# Substitutions in a minibinder designed against CheW

Target, the bacterial chemotaxis protein CheW: MANEEKEAGSREEQLVVFQLAEQTYGIGIASVYEIIRMETITRVPRTPDFVEGVINLRGKIIPVIDLCKRFNLEVSERTGASRIIIVDVGGNTIGMIVDAVSEVLRVPADSIEPPPPMIHGISAAYLRGIAILDSRLIILLNLDKILYEQEKSELNGFVLETA

Starting binder, 92 residues: MSKFEEVLEKYGLTADDLKGSDPAKELSDSDESIAEEFAEDDLHMRFFKAKKDGNAYNLALEYNSDEDAFSLSVYVKDADGEPVDSQKYRLN

Structure prediction before any mutation:
């Protein structure tokens, strides 16, 4: 007797796929509010180097960080492809400057492997995993880990001071 | 009825069901509202979430400038977290 086994639907993750220093990264779409073109960023004095400043998005002041600077990657000149990804990080709305945004990509959950201790100079502490899809390597960021709790508090303080 | 709202209706959703960076209601008023909102805010993509009748919905609204095309992707998970639908709709 052969048991009829109905295959469960394969689990998927939907990722916003973007570029930093010629490497491909992804984050889950559930944390993303929107993606905008580069705007004028108002510098806030006495902030860490990776904090570019704030933007005014429809009356809301949002702190903006440069992920290349955050990860100590080579920073290239911004182009017309540069974007700001507006995300939720632990209940805080922030903008992240990236070199380009490619697409929303569906990735099988079982293709996601644990990150190595370090990849391209980025510690696994910032990562959720890696995926290889159609010979593309996608480095999955853990948004809850890219900022320390103190940094999240400091960014929120900058927003309150500039409002 | 905008095509954005027509797609929502396929899933039994209204603009009021959506959570996102802005209320989705303005986007559902007309197809022209979508283009105006994206131009005013320099938008490339906007994302929305909803939960209804045990299902979780994630939506991605995108403007593709190479094709002058707006599209809406809808990803649906059931109450157990299993993906049950994934569709992309051209809005213009």
């Amino acid at each position: 007797m052969a048991n009829e086994e109905k295959e469960a639907g394969s689990r998927e993750e939907q990722l916003v796929v973007f570029q930093l220093a010629e490497q491909t990264y992804g984050i889950g779409i559930a944390s993303v509010y929107e993606i905008i073109r580069m705007e004028t960023i108002t510098r806030v004095p006495r902030t860490p180097d990776f904090v570019e400043g704030v933007i005014n998005l429809r009356g809301k002041i949002i702190p903006v960080i440069d992920l290349c600077k955050r990860f100590n990657l080579e920073v290239s000149e911004r182009t017309g492809a540069s974007r700001i990804i507006i995300v939720d990080v632990g209940g805080n709305t922030i903008g992240m400057i990236v070199d380009a945004v490619s697409e929303v990509l569906r990735v099988p959950a079982d293709s996601i492997e644990p990150p190595p201790p370090m990849i391209h100079g980025i510690s696994a502490a910032y990562l959720r995993g890696i995926a290889i899809l159609d010979s593309r390597l996608i480095i999955l960021l853990n948004l809850d880990k890219i900022l320390y709790e103190q940094e999240k508090s400091e960014l929120n303080g900058f927003v309150l001071e500039t409002a | 009825m905008s095509k954005f709202e027509e797609v929502l209706e396929k899933y039994g959703l209204t603009a009021d069901d959506l959570k996102g960076s802005d209320p989705a209601k303005e986007l559902s008023d007309s197809d022209e509202s979508i283009a105006e909102e994206f131009a005013e805010d320099d938008l490339h993509m906007r994302f929305f979430k909803a939960k209804k009748d045990g299902n979780a919905y994630n939506l991605a609204l995108e403007y593709n400038s190479d094709e002058d095309a707006f599209s809406l992707s809808v990803y649906v998970k059931d109450a157990d977290g299993e993906p049950v639908d994934s569709q992309k709709y051209r809005l213009n």

The site centers on the CheW strand running from Tyr33 to Ile36. Beside it lie the hydrophobic residues Val16, Ile29 and Val104, and around it are Glu34, Arg37, Arg58, Arg83 and Arg106. The binder's first strand pairs with this edge through the backbones of His44, Met45 and Phe47, while its Tyr75 rests against CheW Gln14, Ile29, Val104 and Arg106.

All structures and binding outcomes here come from computation, with none measured experimentally. Each variant is compared with the parent sequence, meaning the best design up to that point. Substitutions always refer to the binder.

## 1. p.Asp42Glu + p.Leu43Ala

This variant is predicted to impair binding severely. Both positions lie in the loop leading into the first strand. Glu42 still touches CheW Arg37, but the backbone-to-backbone hydrogen bond made by Asp42 gives way to one involving only a single backbone partner. Ala43 loses the leucine's contact with CheW Glu34 and only grazes Ile35 and Ile36, although binder Arg46 now reaches Glu34. A less well seated loop could explain the result, with either substitution responsible.

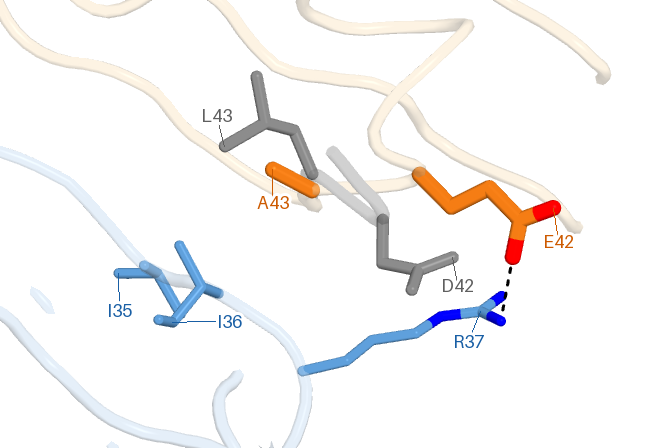
Close-up of p.Asp42Glu + p.Leu43Ala near CheW Ile35, Ile36 and Arg37, with the old binder overlaid on the new pose, old side chains in gray, new ones in orange and target residues in blue. In every panel, a dashed line is a polar contact in that particular model; some don't hold up in repeat predictions, and the text doesn't count them.

## 2. p.Asn58Tyr + p.Pro83Lys

The pair is predicted to destabilize the complex greatly. No reliable binding arrangement emerges, so new contacts cannot be assigned. In the parent sequence, Asn58 on the second strand lies against CheW Ile29, and the loop residue Pro83 skims Ser10, Arg11 and Glu12. Lysine may loosen a loop that proline stiffens, and it brings positive charge near CheW Arg11, but this variant cannot separate the two substitutions.

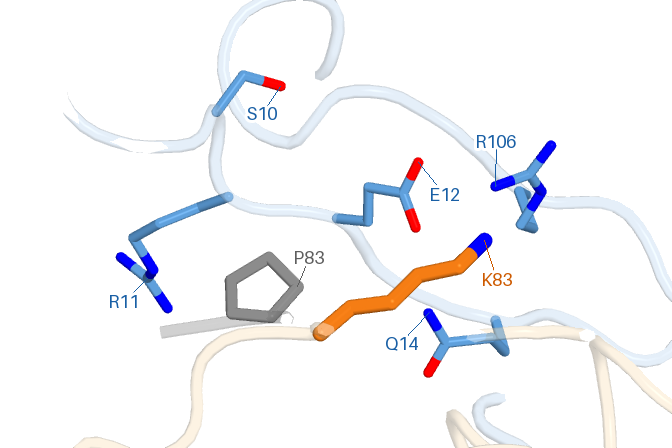
The p.Pro83Lys substitution, overlaid on the parent pose, with CheW Ser10, Arg11, Glu12, Gln14 and Arg106.

## 3. p.Leu43Val + p.Gln87Lys

These substitutions are expected to enhance affinity, and the variant becomes the parent sequence. Val43 keeps the contact with CheW Glu34, while position 87, on the fourth strand, has no persistent target contact before or after. Binder Arg46 gains a salt bridge to Glu34 as Phe47 stops touching that residue, and binder Glu82 meets CheW Arg11. The compact, branched valine may help the loop settle so that this charge pair forms, though an indirect effect of Lys87 is possible.

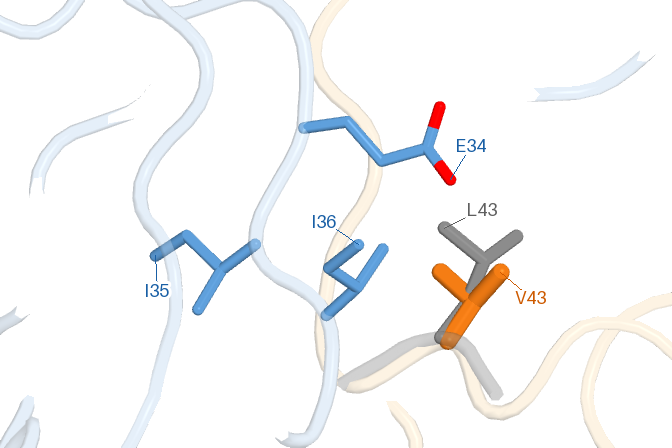
The p.Leu43Val substitution beside CheW Glu34, Ile35 and Ile36.

## 4. p.Asp22Glu + p.His44Glu

By the score, this variant is about level with the parent sequence, which is kept. Glu22, in a loop, preserves the salt bridge to CheW Arg58 and adds packing against it. Glu44 keeps the backbone pairing with CheW Ile35, turns the histidine's hydrogen bond to Arg83 into a salt bridge, and touches Arg37. However, it gives up packing on Ile35 and Val101, and binder Val43 leaves Glu34. The electrostatic gain and the lost packing may roughly cancel.

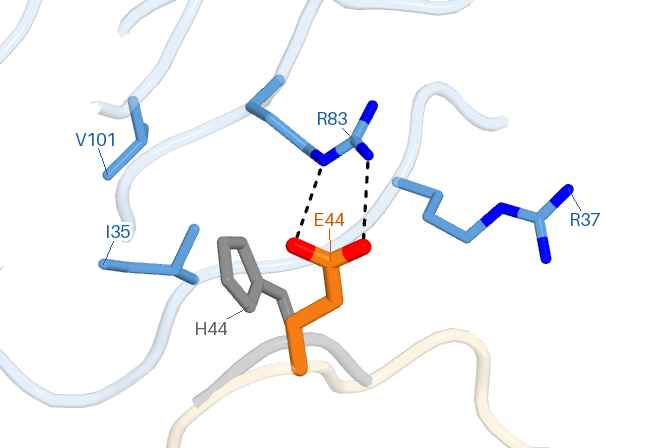
The p.His44Glu substitution among CheW Ile35, Arg37, Arg83 and Val101.

## 5. p.His44Glu + p.Glu82Lys

Predicted binding is essentially unchanged, and neither substitution is carried forward. Glu44 now forms salt bridges with both CheW Arg37 and Arg83, again at the expense of hydrophobic packing. The charge reversal at loop position 82 removes a salt bridge to CheW Arg11, leaving only a glancing contact with Ser10. Meanwhile, binder Lys77 and Pro83 engage CheW Glu12, which may compensate.

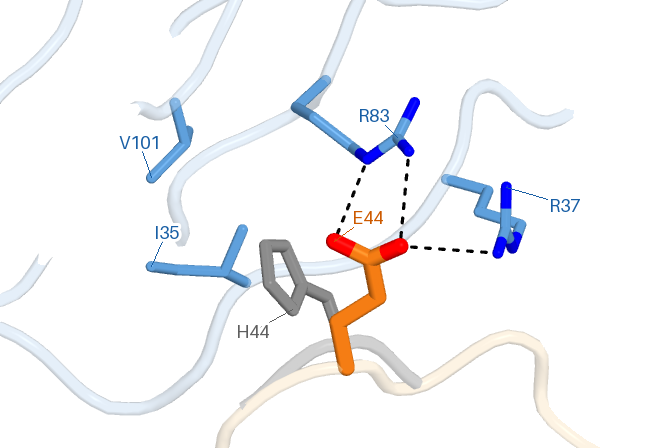
The p.His44Glu substitution in this variant, with CheW Ile35, Arg37, Arg83 and Val101.

## 6. p.Asp22Asn + p.Arg46Gln + p.Tyr75Thr + p.Lys77Asn

The combination is inferior by the score and is set aside. Asn22 trades the salt bridge to CheW Arg58 for contacts with Tyr33, and Gln46 touches Glu34 without the charge pairing. On the third strand, Thr75 hydrogen-bonds to CheW Gln14 but no longer covers Ile29, Val104 or Arg106, presumably because it lacks tyrosine's reach. Asn77 loses the lysine's faint contacts with Glu12 and Gln14. Lost salt bridges and lost aromatic packing are both plausible causes.

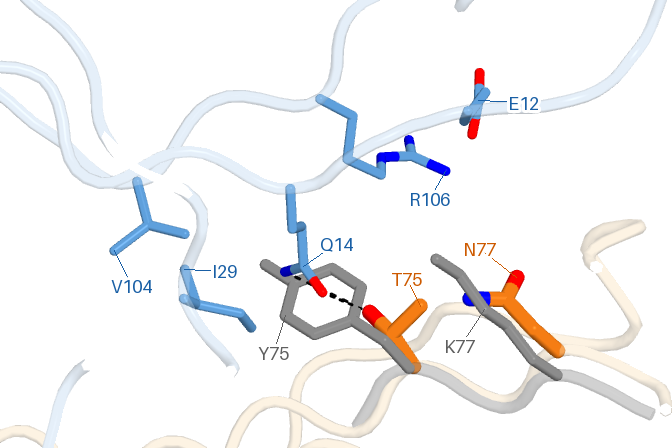
The p.Tyr75Thr + p.Lys77Asn substitutions facing CheW Glu12, Gln14, Ile29, Val104 and Arg106.

## 7. p.Ser2Thr + p.Glu26Gly + p.Val43Phe + p.Glu67Asp

A large reduction in affinity is expected, so the parent sequence stands. Loop positions 2, 26 and 67 make no lasting contact with the target. Phe43 abandons CheW Glu34 for Ile35 and Val101, and the backbone hydrogen bonds from binder Asp42 to Arg37 and from His44 to Ile35 disappear. A new salt bridge from binder Glu37 to CheW Arg58 does not rescue the variant. The bulky ring probably disrupts the strand pairing, although the remote substitutions could affect the fold.

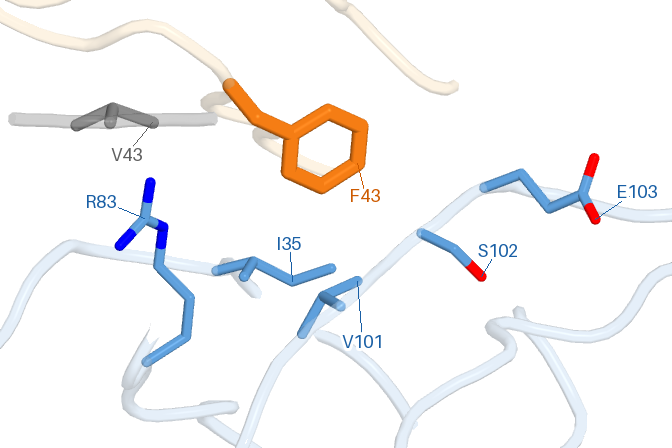
The p.Val43Phe substitution near CheW Ile35, Arg83, Val101, Ser102 and Glu103, with the old binder overlaid on the new pose.

## 8. p.Ser21Arg + p.Asp42Glu + p.Asp80Gln + p.Glu82Gln

Together, these loop substitutions are predicted to impair binding and are dropped. Arg21 loses the serine's contact with CheW Tyr33 and finds no replacement. Gln82 cannot keep the salt bridge to CheW Arg11, Glu42 retains the backbone bond to Arg37, and position 80 stays off the interface. Since variant 5 tolerates losing the Arg11 bridge, that loss is probably not the whole explanation.

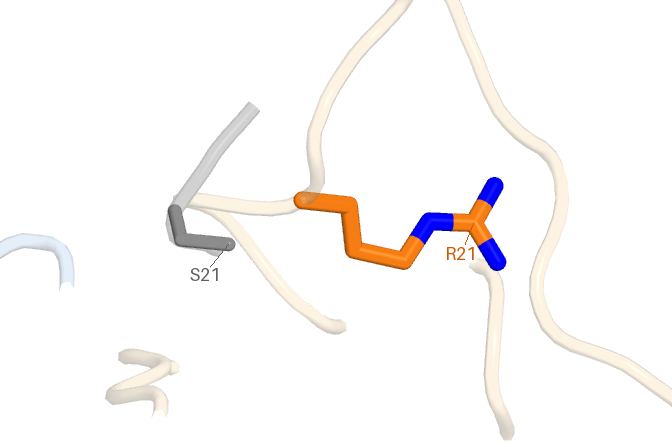
The p.Ser21Arg substitution, with the old binder overlaid on the new pose and no CheW residue near enough to draw.

## 9. p.Arg46Gln + p.Ala60Gly + p.Lys77Arg + p.Ser86Thr

This variant is far inferior by the score and is discarded. Its placement on CheW is too uncertain to describe. In the parent sequence, Arg46 pairs with CheW Glu34, Ser86 hydrogen-bonds to Arg106, Ala60 brushes Val104, and Lys77 lightly touches Glu12 and Gln14. All of these positions lie in strands. Removing the Arg46 charge and introducing glycine, a poor strand former, might weaken both the interface and the sheet behind it.

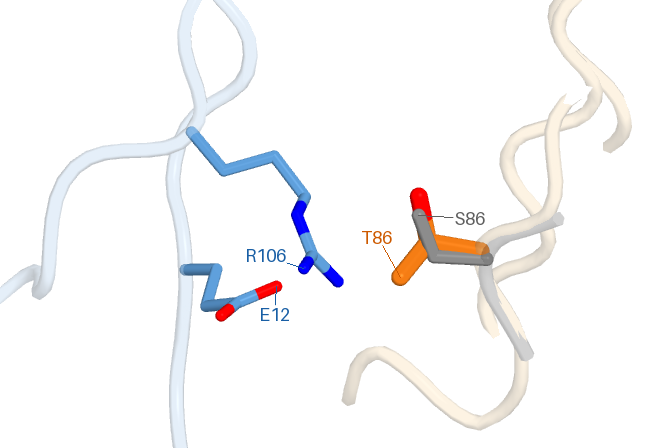
The p.Ser86Thr substitution, overlaid on the parent pose, with CheW Glu12 and Arg106.

## 10. p.Asp22Glu + p.Ala39Glu

The pair is predicted to stabilize the complex and defines the new parent sequence. The longer Glu22 lies against CheW Arg58 while maintaining its salt bridge. In the second helix, binder Glu39 gains a salt bridge and a backbone hydrogen bond to CheW Arg37, where alanine had no steady contact. Binder Asp42 also bridges to Arg37. Acidic side chains appear to suit this arginine-rich rim, although the separate contributions are unresolved.

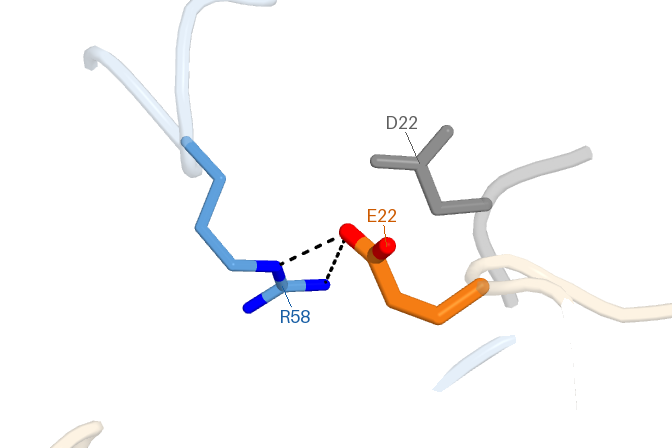
The p.Asp22Glu substitution next to CheW Arg58.

## 11. p.His44Glu + p.Asn58Tyr

No appreciable change in affinity is expected, and the parent sequence is retained. Glu44 again bridges to CheW Arg83 and touches Arg37, while binder Glu39 loses its bonds to Arg37, perhaps offsetting the gain. Tyr58 extends the asparagine's contact with CheW Ile29 to include Ala30. Its accommodation here points to p.Pro83Lys as the likelier problem in variant 2, though the backgrounds differ.

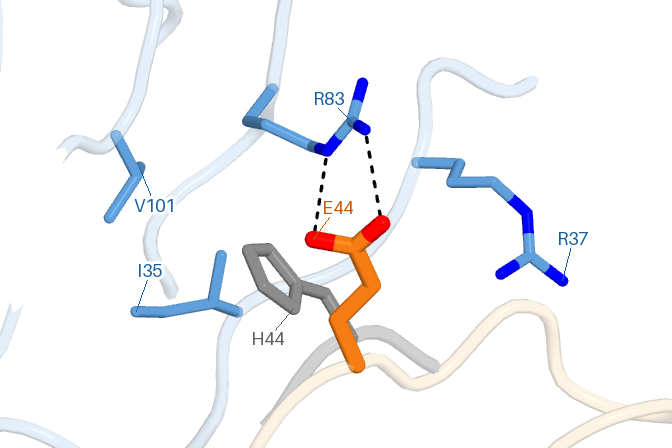
The p.His44Glu substitution with CheW Ile35, Arg37, Arg83 and Val101 around it.

## 12. p.Ala15Val + p.Glu39Ala

The score barely distinguishes this variant from the parent sequence, so binder Ala15 and Glu39 stay. Loop position 15 is away from the interface. Restoring Ala39 removes its bonds to CheW Arg37, and binder Glu82 stops packing on Arg11. The Glu39 salt bridge therefore seems dispensable and may not account for the gain in variant 10.

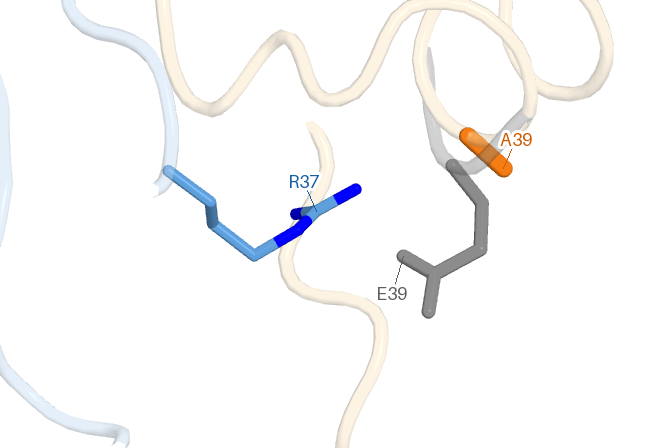
The p.Glu39Ala substitution near CheW Arg37.

## 13. p.Asp42Leu + p.Arg46Leu

These substitutions are predicted to destabilize the complex markedly and are not adopted. Leu42 keeps the backbone bond to CheW Arg37 but loses the packing and salt bridge, and binder Glu39 also disengages from Arg37. Leu46 touches CheW Glu34 without being able to pair with its charge. Placing hydrophobic side chains beside these charged residues probably leaves them without suitable polar partners.

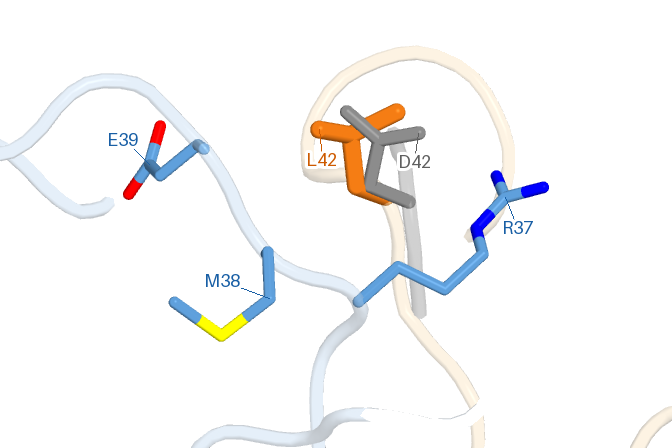
The p.Asp42Leu substitution beside CheW Arg37, Met38 and Glu39.

## 14. p.Asp42Asn + p.His44Glu + p.Asn58Tyr + p.Ser71Thr

This variant is predicted to improve binding and replaces the parent sequence. Asn42 retains the backbone bond and packing with CheW Arg37, giving up a salt bridge but shedding the like-charge proximity to CheW Glu39. Glu44 bridges to CheW Arg83, Tyr58 covers Ile29 and Ala30, and binder Lys77 gains hydrogen bonds to Gln14 and the Glu12 backbone. Thr71, on the third strand, has no steady target contact.

Because p.His44Glu + p.Asn58Tyr is neutral in variant 11, the gain appears to require Asn42, Thr71 or both. One interpretation is that asparagine relieves crowding of negative charge while remaining short and polar, unlike leucine.

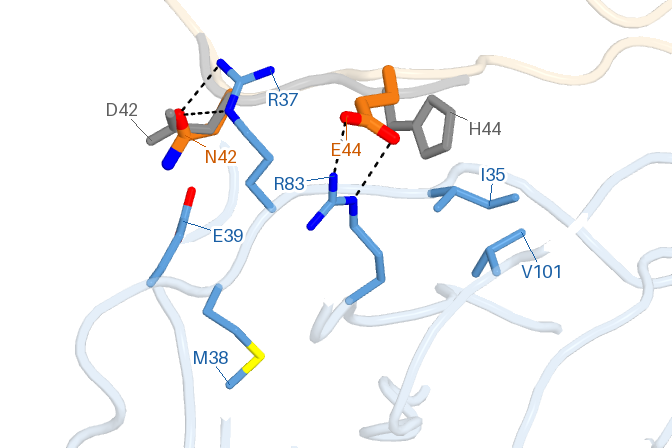
The p.Asp42Asn + p.His44Glu substitutions with CheW Ile35, Arg37, Met38, Glu39, Arg83 and Val101.

## 15. p.Glu44Arg + p.Phe47Tyr

Expected affinity falls steeply, and the parent sequence is kept. The variant yields no dependable model of the complex. Arg44 would put positive charge where glutamate meets CheW Arg37 and Arg83. Tyr47 would add a hydroxyl where phenylalanine nestles among CheW Val16, Ile29, Val32, Tyr33, Ile35 and Val104. Charge repulsion or an ill-fitting polar group could each explain the loss.

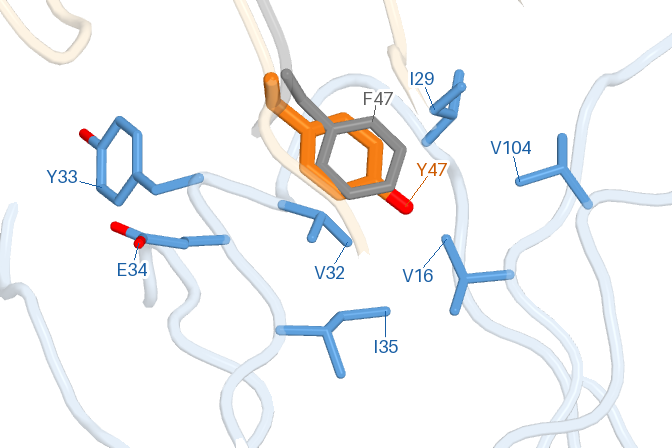
The p.Phe47Tyr substitution among CheW Val16, Ile29, Val32, Tyr33, Glu34, Ile35 and Val104.

## The resulting design and what CheW favors

Variant 14 is the best design overall. It is far superior to the starting binder by the score, and its interface is predicted with confidence. It carries p.Asp22Glu + p.Ala39Glu + p.Asp42Asn + p.Leu43Val + p.His44Glu + p.Asn58Tyr + p.Ser71Thr + p.Gln87Lys.

Final sequence: MSKFEEVLEKYGLTADDLKGSEPAKELSDSDESIAEEFEEDNVEMRFFKAKKDGNAYYLALEYNSDEDAFTLSVYVKDADGEPVDSKKYRLN

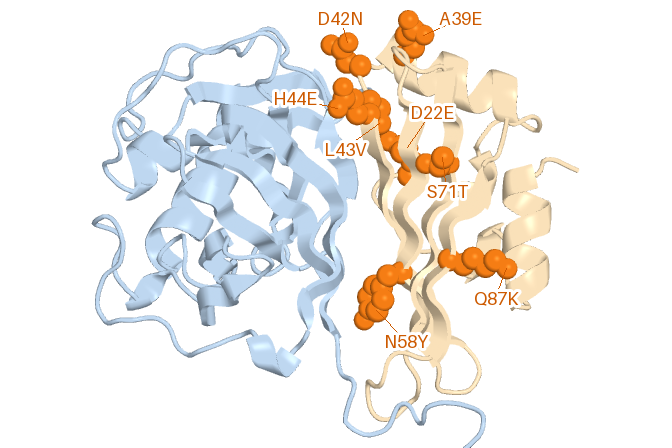
The whole final complex, with CheW in pale blue, the binder in pale orange and side chains that differ from the start as orange spheres.

The predictions favor a binder that pairs its backbone with CheW Tyr33, Ile35 and Arg37 through positions 42, 44, 45 and 47. Binder Met45, Phe47 and Tyr75 supply large side chains for the hydrophobic surface around CheW Ile29, Ile35 and Val104, and either tyrosine or asparagine fits position 58.

At the rim, the favored designs offer an acid at position 22 for CheW Arg58, arginine at 46 for Glu34, and glutamate or histidine at 44 for Arg83. They keep a short polar residue at 42, valine at 43, Pro83 near CheW Ser10 to Glu12, and serines at 21 and 86. The salt bridges from binder positions 39 and 82 appear optional.

Although every substitution was tested alongside others, the predictions argue against alanine or phenylalanine at 43, glutamate or leucine at 42, an uncharged residue at 46, a small side chain at 75, positive charge at 21, 44 or 83, and an added hydroxyl on Phe47.